The target is the flagellar protein FliT, or possibly one domain of it, from an unclassified Rheinheimera. Its binding site is a long, mostly helical surface where hydrophobic side chains lie among charged ones.

Target sequence: MLADQQQLQQQICQFEALLAAEQYDEACKACVEIQQHLMLFQRQGNTADVADDIRALKSFFDVKIEELKKKLHQIQITVASLDQFRSNKVSEAYQKNIF

Starting binder sequence: DDEEEELEDLEELLEWLEWWLENNLKKKKKPAKKGKKGKGDRKKKRRRALEAFKEFFLDRWERMIEVLKELRKEKKKLRRLQ

In silico complex, binder last:
């Protein structure tokens, strides 16, 4: 009951810390654990606790998904630019025989 | 009856989920007070809400996991290119 709510809050805080540390494998694990814990709240039937946690978690996930998508997009742009730069250097080196 | 109390708690959760979906996915609506429908498929409403809850949150979890996996993949690629 109360300990379950505190555990969920701790899991969310841990998830945020893992995202900030860019430890995405660990963040995936934490995300699954939050899902499993929330499903246990559902079974307990404490509607007030579940309702507040669900609303906060939905808002949190919507915000974080958008933030992570923007970060992913930035990384993809950088990767594409580096790929093109490397391709140009290889072509240039091939012509000049620079290795 | 303890079963009756549990059913009421689940119905409240179902109404909250419906309200939450309407207010977080669509334009806000004033909650129309659902007249109690004596059409007593409370168990069916509970099951439908649990399915909607599952689909809604599983979709968010799947999207989050997918974004995190893509971030890992792209970051690994970036490290190799640098």
């Amino acid at each position: 009951m109360l300990a379950d709510q505190q555990q969920l809050q701790q899991q969310i805080c841990q998830f945020e810390a893992l995202l900030a540390a860019e430890q995405y494998d660990e963040a995936c694990k934490a995300c699954v654990e939050i899902q499993q814990h929330l499903m246990l709240f559902q079974r307990q039937g404490n509607t007030a606790d579940v309702a507040d946690d669900i609303r906060a978690l939905k808002s949190f996930f919507d915000v974080k998904i958008e933030e992570l998508k923007k970060k992913l997009h930035q990384i993809q742009i950088t990767v594409a630019s580096l790929d093109q730069f490397r391709s140009n250097k290889v072509s240039e080196a091939y012509q000049k025989n620079i290795f | 009856d303890d079963e009756e109390e549990e059913l009421e708690d689940l119905e409240e959760l179902l109404e909250w989920l419906e309200w939450w979906l309407e207010n977080n996915l669509k334009k806000k609506k004033k909650p129309a007070k659902k007249g109690k429908k004596g059409k007593g498929d409370r168990k069916k409403k509970r099951r439908r809400a649990l399915e909607a809850f599952k689909e809604f949150f599983l979709d968010r979890w799947e999207r989050m996991i997918e974004v995190l996996k893509e971030l890992r993949k792209e970051k690994k690629k970036l490290r190799r290119l640098q």

The binder is an 82-residue minibinder with two helices at the interface. All structures and binding effects here are computed, not measured. Each mutant is made from, and compared with, the best design so far.

## Mutant 1

Problem: I only have budget for mutants that improve binding. Does L50V with L71F qualify?

Solution: It doesn't; predicted binding goes down. On the binder's second helix, L50 only grazes target Q42, while L71 nestles against target Y24, L68, K71 and L72. A rigid ring may crowd that spot, but the mutant has no reliable pose to show which mutation is responsible.

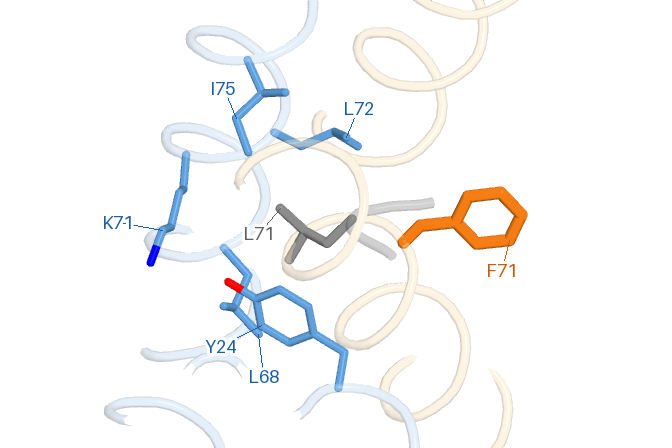
L71F, overlaid on the earlier pose near target Y24, K71 and L72, with the old side chain gray, the new orange and target residues blue. Here and below, any dashes link polar atoms that lie close in one sampled model; the discussion ignores those that don't recur across predictions.

## Mutant 2

Problem: Can W61N with L68I be regarded as beneficial for engaging the target?

Solution: Yes, the predicted benefit is large, and both mutations carry forward. Binder N61 keeps tryptophan's hydrogen bond to the target's C31 backbone and adds one to Q35, while giving up I34, L38 and L57. Binder I68 stays in the hydrophobic patch around target F15 and Y24, trading A27 for L19. Binder F57 and R60 now reach target F61, so less bulk may let the helix settle better, though neither mutation can be credited alone.

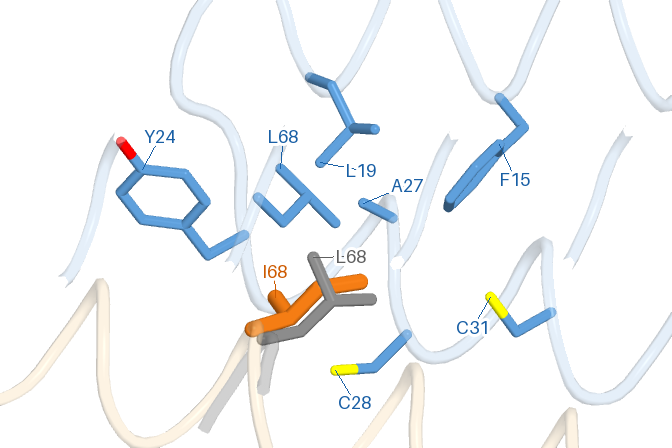
L68I among target F15, L19, Y24 and C28.

## Mutant 3

Problem: I would appreciate your view: does M64L with I65K make the binder stick better?

Solution: No, predicted binding is far worse, with no dependable pose. Binder M64 sits among target F15, F60 and F61, and binder I65 touches target C31. Branched leucine may fit this aromatic pocket less well than flexible methionine, or lysine may bury a charge.

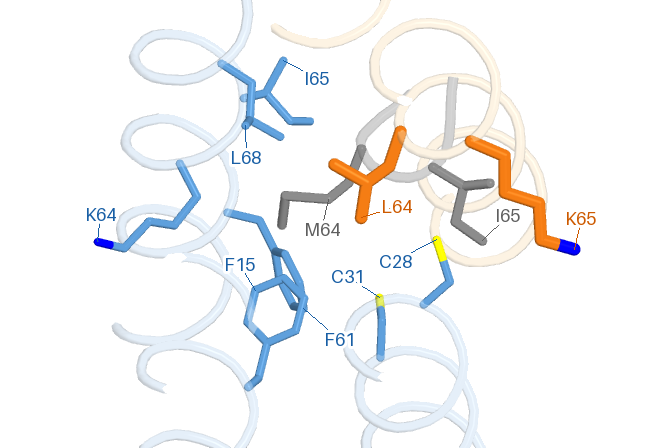
M64L and I65K near target F15, C31 and F61.

## Mutant 4

Problem: Is R60F with K75R positive, negative or null for affinity?

Solution: Strongly negative, the prediction says. Binder R60 and K75 form salt bridges with target D62 and E22, respectively. Phenylalanine cannot make the first, and arginine keeps the charge for the second but changes its shape. The mutant cannot be placed reliably, so the cause stays open.

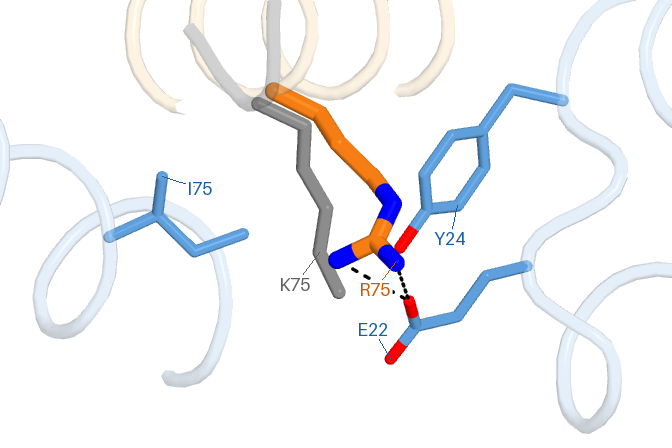
K75R beside target E22, Y24 and I75.

## Mutant 5

Problem: Would R60Y, M64S, R72D and E74W disrupt binding?

Solution: Yes, severe disruption is predicted, and no clear pose emerges. Serine probably underfills binder M64's pocket, while aspartate would face target D25 with a like charge where R72 forms a salt bridge. The new rings also replace side chains that meet target D62, L72 and Q76.

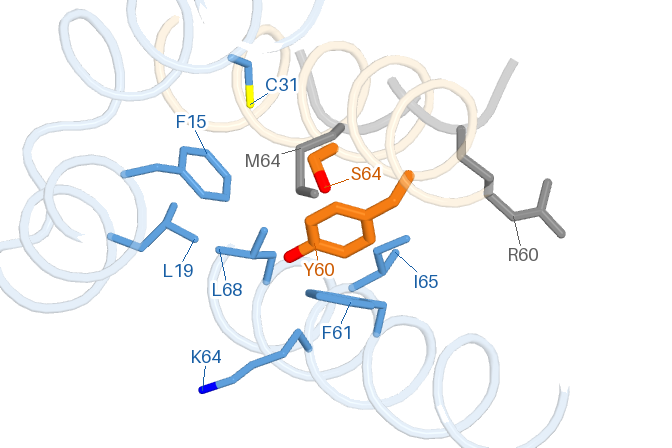
M64S and R60Y near target F15, F61 and I65.

## Mutant 6

Problem: On a budget reserved for better binders, do L10V, L13F, E74Q and L78F qualify?

Solution: They don't; computed binding falls. Binder Q74 adds target I75, and the larger F78 spreads over I75, T78, V79 and L82. On the first helix, however, V10 and F13 lose the leucines' hold on the target's A51, I54 and R55 patch, which may outweigh those gains.

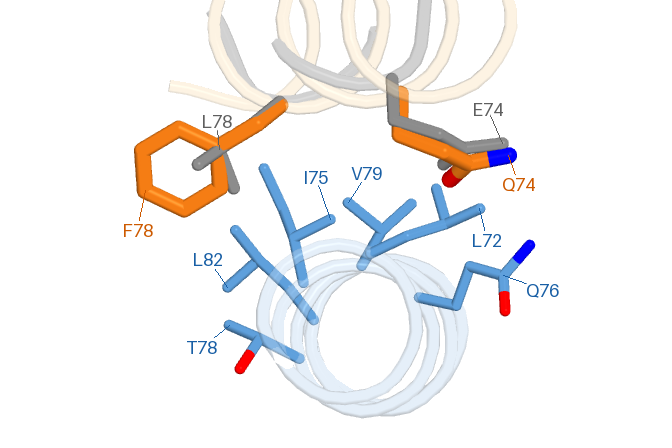
E74Q and L78F along target L72, I75, V79 and L82.

## Mutant 7

Problem: Are L13I, R60V, N61F and I65V beneficial for engagement?

Solution: No, they are predicted to be highly detrimental. Binder I13 loses steady contact, V60 loses the bridge to target D62, and V65 still touches target C31. Binder F61 lies against target I34 and L38, but its ring cannot hydrogen-bond to C31 or Q35. The binder shifts, perhaps because these losses add up.

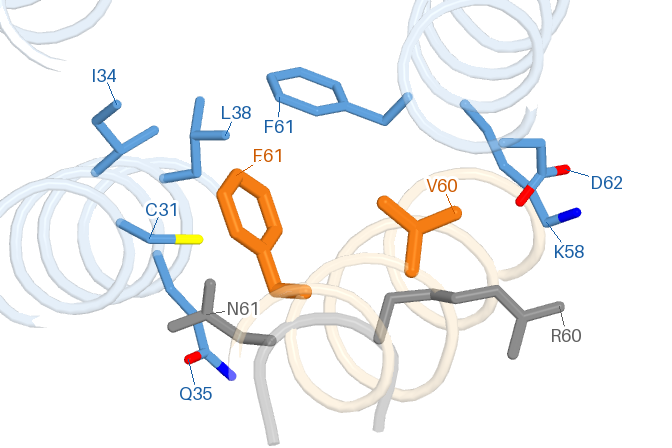
N61F and R60V near target C31, Q35, K58 and D62.

## Mutant 8

Problem: In your view, does R46H with K75M make the binder stick better?

Solution: No, modelled binding stays roughly where it was, and neither mutation is kept. Binder R46 only skims a target loop, so histidine has little to lose. Binder M75 retains target I75 but drops Y24 and the E22 salt bridge, suggesting that this bridge is dispensable.

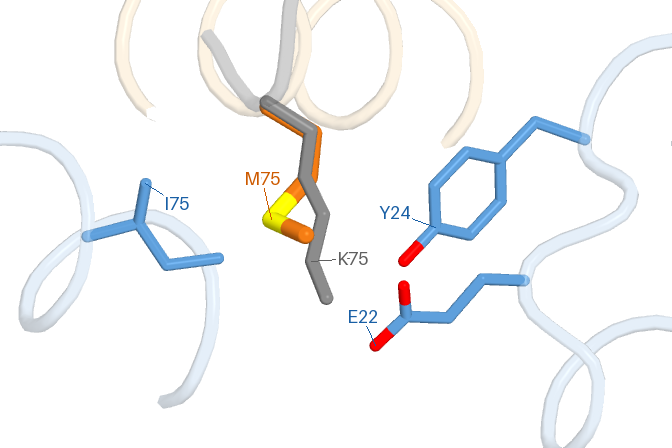
K75M beside target E22, Y24 and I75.

## Mutant 9

Problem: How does E6Q with N61L rate for affinity: positive, negative or null?

Solution: Strongly negative, by prediction. Binder Q6 lets go of target A48. Binder L61 touches the same residues as asparagine but makes no hydrogen bond to target C31 or Q35. Since the two side chains are similar in size, polarity probably matters here, although E6Q may contribute.

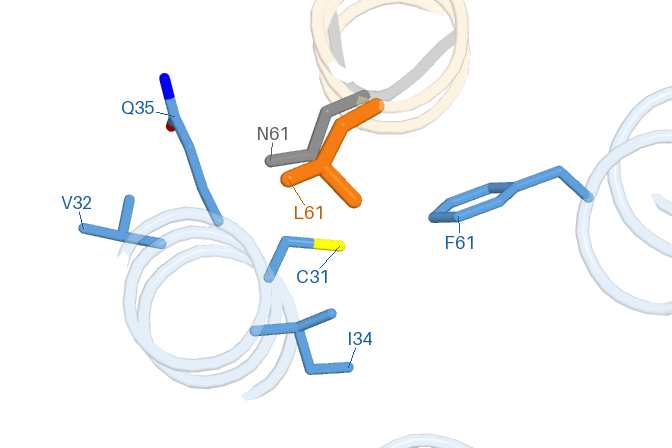
N61L near target C31, Q35 and F61.

## Mutant 10

Problem: Would E6P, L71A, R72V and L81G disrupt binding?

Solution: Yes, predicted binding drops sharply, leaving the pose uncertain. The smaller side chains would give up packing near target Y24, the D25 salt bridge, and contacts with V79, L82 and R86. Proline and glycine can also destabilize helices.

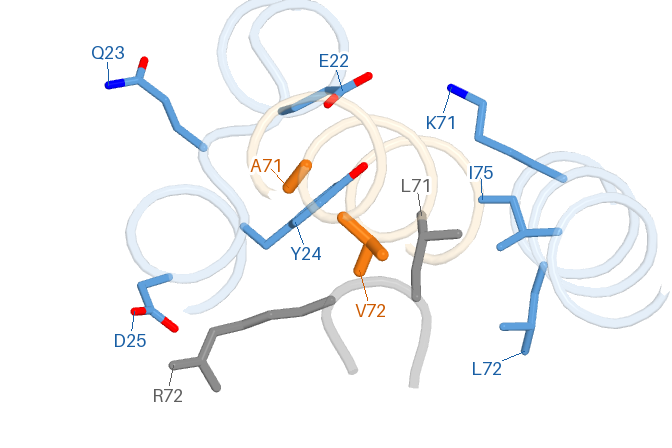
L71A and R72V, overlaid on the earlier pose near target Y24, D25 and L72.

## Mutant 11

Problem: I can only fund improvements. Do R46H, F57L, N61L and I68F qualify?

Solution: They don't; expected binding is far lower, with no trustworthy pose. Binder F57 spans target L38, I54, L57, K58 and F61, a surface leucine may underfill. N61L again removes a hydrogen-bonding group, and binder F68 may overfill the patch by target F15.

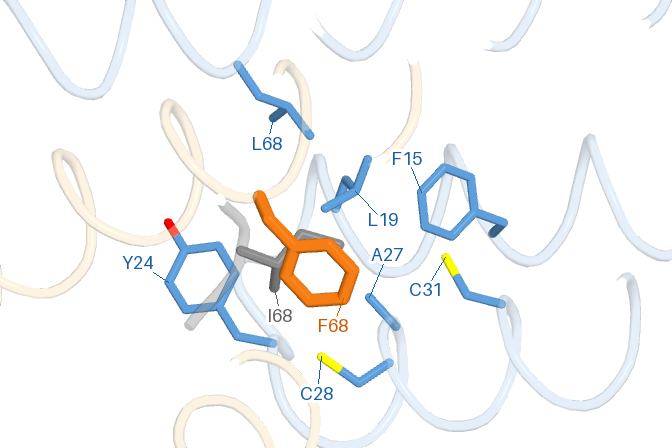
I68F, overlaid on the earlier pose among target F15, L19 and Y24.

## Mutant 12

Problem: Can L71F with L78I be considered beneficial?

Solution: No, the pair is computed to be very detrimental, and its placement is unresolved. Binder L78 touches target V79, and isoleucine is less suited to a helix. L71F appears in a second setback, hinting that the space between target Y24 and L72 prefers leucine, though the mutation is not isolated.

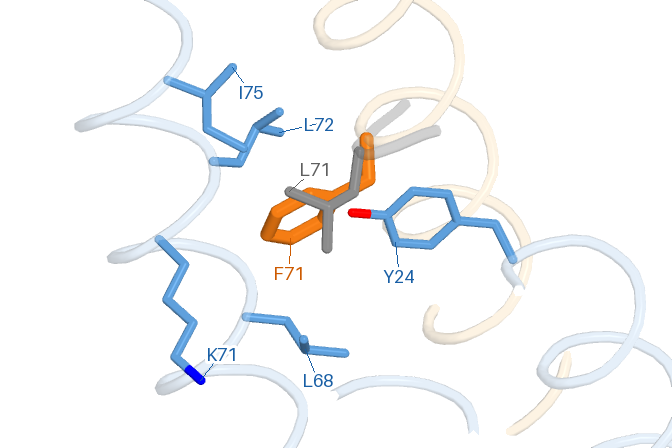
L71F among target Y24, K71 and L72.

## Mutant 13

Problem: Next in my panel is E6A with E74T: does it stick better?

Solution: No, predicted binding is about level, so the pair is not kept. Binder A6 adds target T47, and T74 adds I75 while retaining L72 and Q76, so neither glutamate seems essential. Elsewhere, binder K54 gains a hydrogen bond to the target's M39 backbone, while binder N61 loses its bond to Q35.

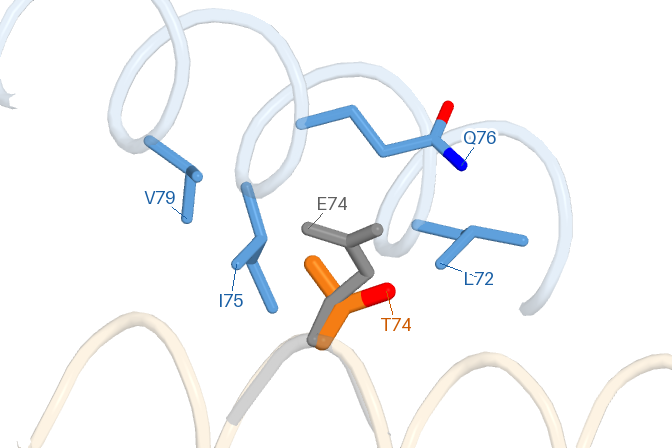
E74T beside target L72, I75 and Q76.

## Mutant 14

Problem: Would you rate L10Q with L81Y as positive, negative or null?

Solution: Negative for predicted affinity. Binder Y81 gains a hydrogen bond to target D83 but leaves V79. Polar Q10 loses target A51, and binder L13 and W16 also shed contacts. A loosened first helix may cost more than the new bond returns.

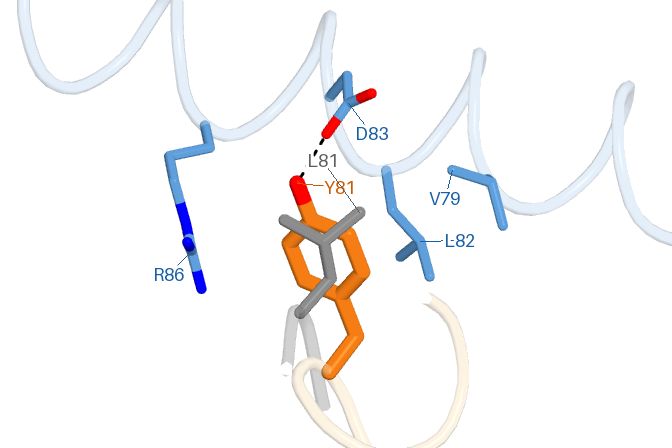
L81Y near target V79, L82, D83 and R86.

## Mutant 15

Problem: Would L13F, L58I, R60L and L71A disrupt binding?

Solution: Yes, modelled binding suffers badly, and no convincing pose is found. The mutations alter side chains facing target I54, M39, D62 and Y24, respectively. Lost packing and charge are plausible causes, but their shares cannot be separated.

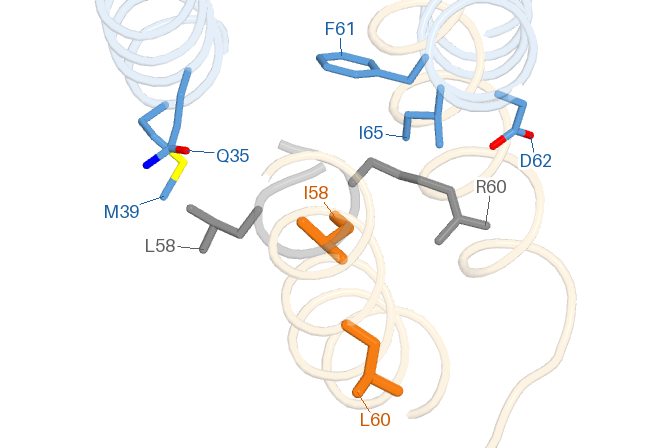
R60L and L58I, overlaid on the earlier pose near target Q35, M39 and D62.

## Mutant 16

Problem: My budget covers only stronger binders. Do L14S, L21Y, F56Y and R63F qualify?

Solution: They qualify; predicted binding rises greatly, and all are kept. Binder Y56 swaps packing against target K58 for a hydrogen bond to D62, presumably through its hydroxyl. Binder F63 lies against target I65 and K69, where arginine only brushes I65 and may be repelled by the lysine.

Binder E6, L10 and L50 now engage target V50, although R60 loses its salt bridge and N61 its Q35 bond and C31 packing. Positions 14 and 21 have no steady contacts before or after, so contacts cannot explain any part they play. Credit belongs to the set.

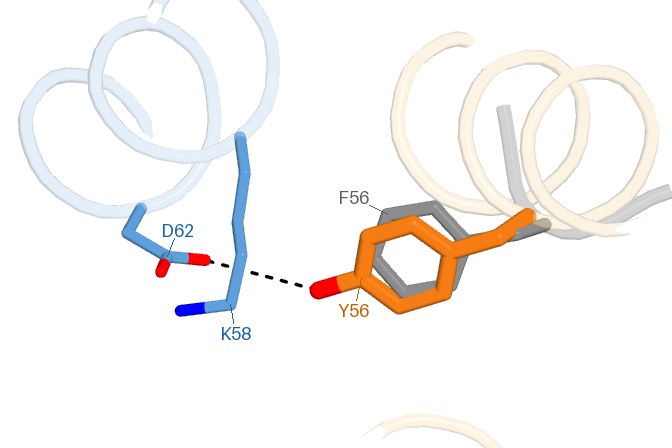
F56Y beside target K58 and D62.

## What the target wants

The best design overall is mutant 16, which carries L14S, L21Y, F56Y, W61N, R63F and L68I and is predicted to bind far better than the start.

Final binder sequence: DDEEEELEDLEELSEWLEWWYENNLKKKKKPAKKGKKGKGDRKKKRRRALEAFKEYFLDRNEFMIEVIKELRKEKKKLRRLQ

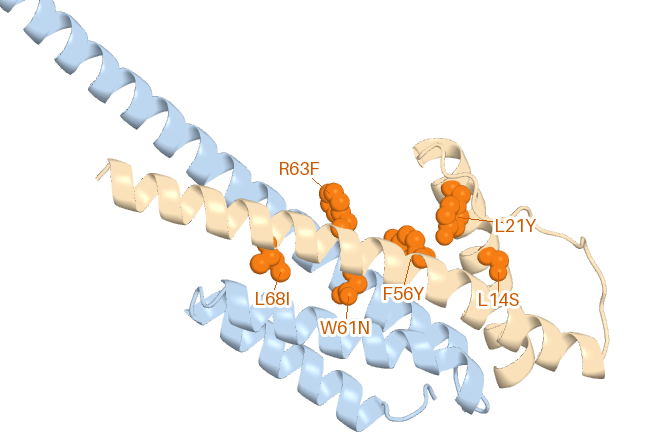
The final complex, with the target pale blue, the binder pale orange and side chains that differ from the start as orange spheres.

The predictions favor a hydrophobic stripe along the binder's second helix: aromatic F57, flexible M64, and aliphatic I68 and L71, covering the target from L38 and I54 through F61 and F15 to Y24. They also favor well-placed polar groups, with binder N61 bonding to the target's C31 backbone, Y56 to target D62, and R72 pairing with target D25. Binder F63 adds packing by target I65, while first-helix L10 and L13 hold the region around target A51.

Binder positions 6, 46, 74 and 75 appear to tolerate some substitutions. The predictions disfavor mutants with leucine or phenylalanine at 61, phenylalanine at 68 or 71, alanine at 71, or replacements for L10, L13, R60 or M64. Because every mutation comes with others, each preference remains an inference.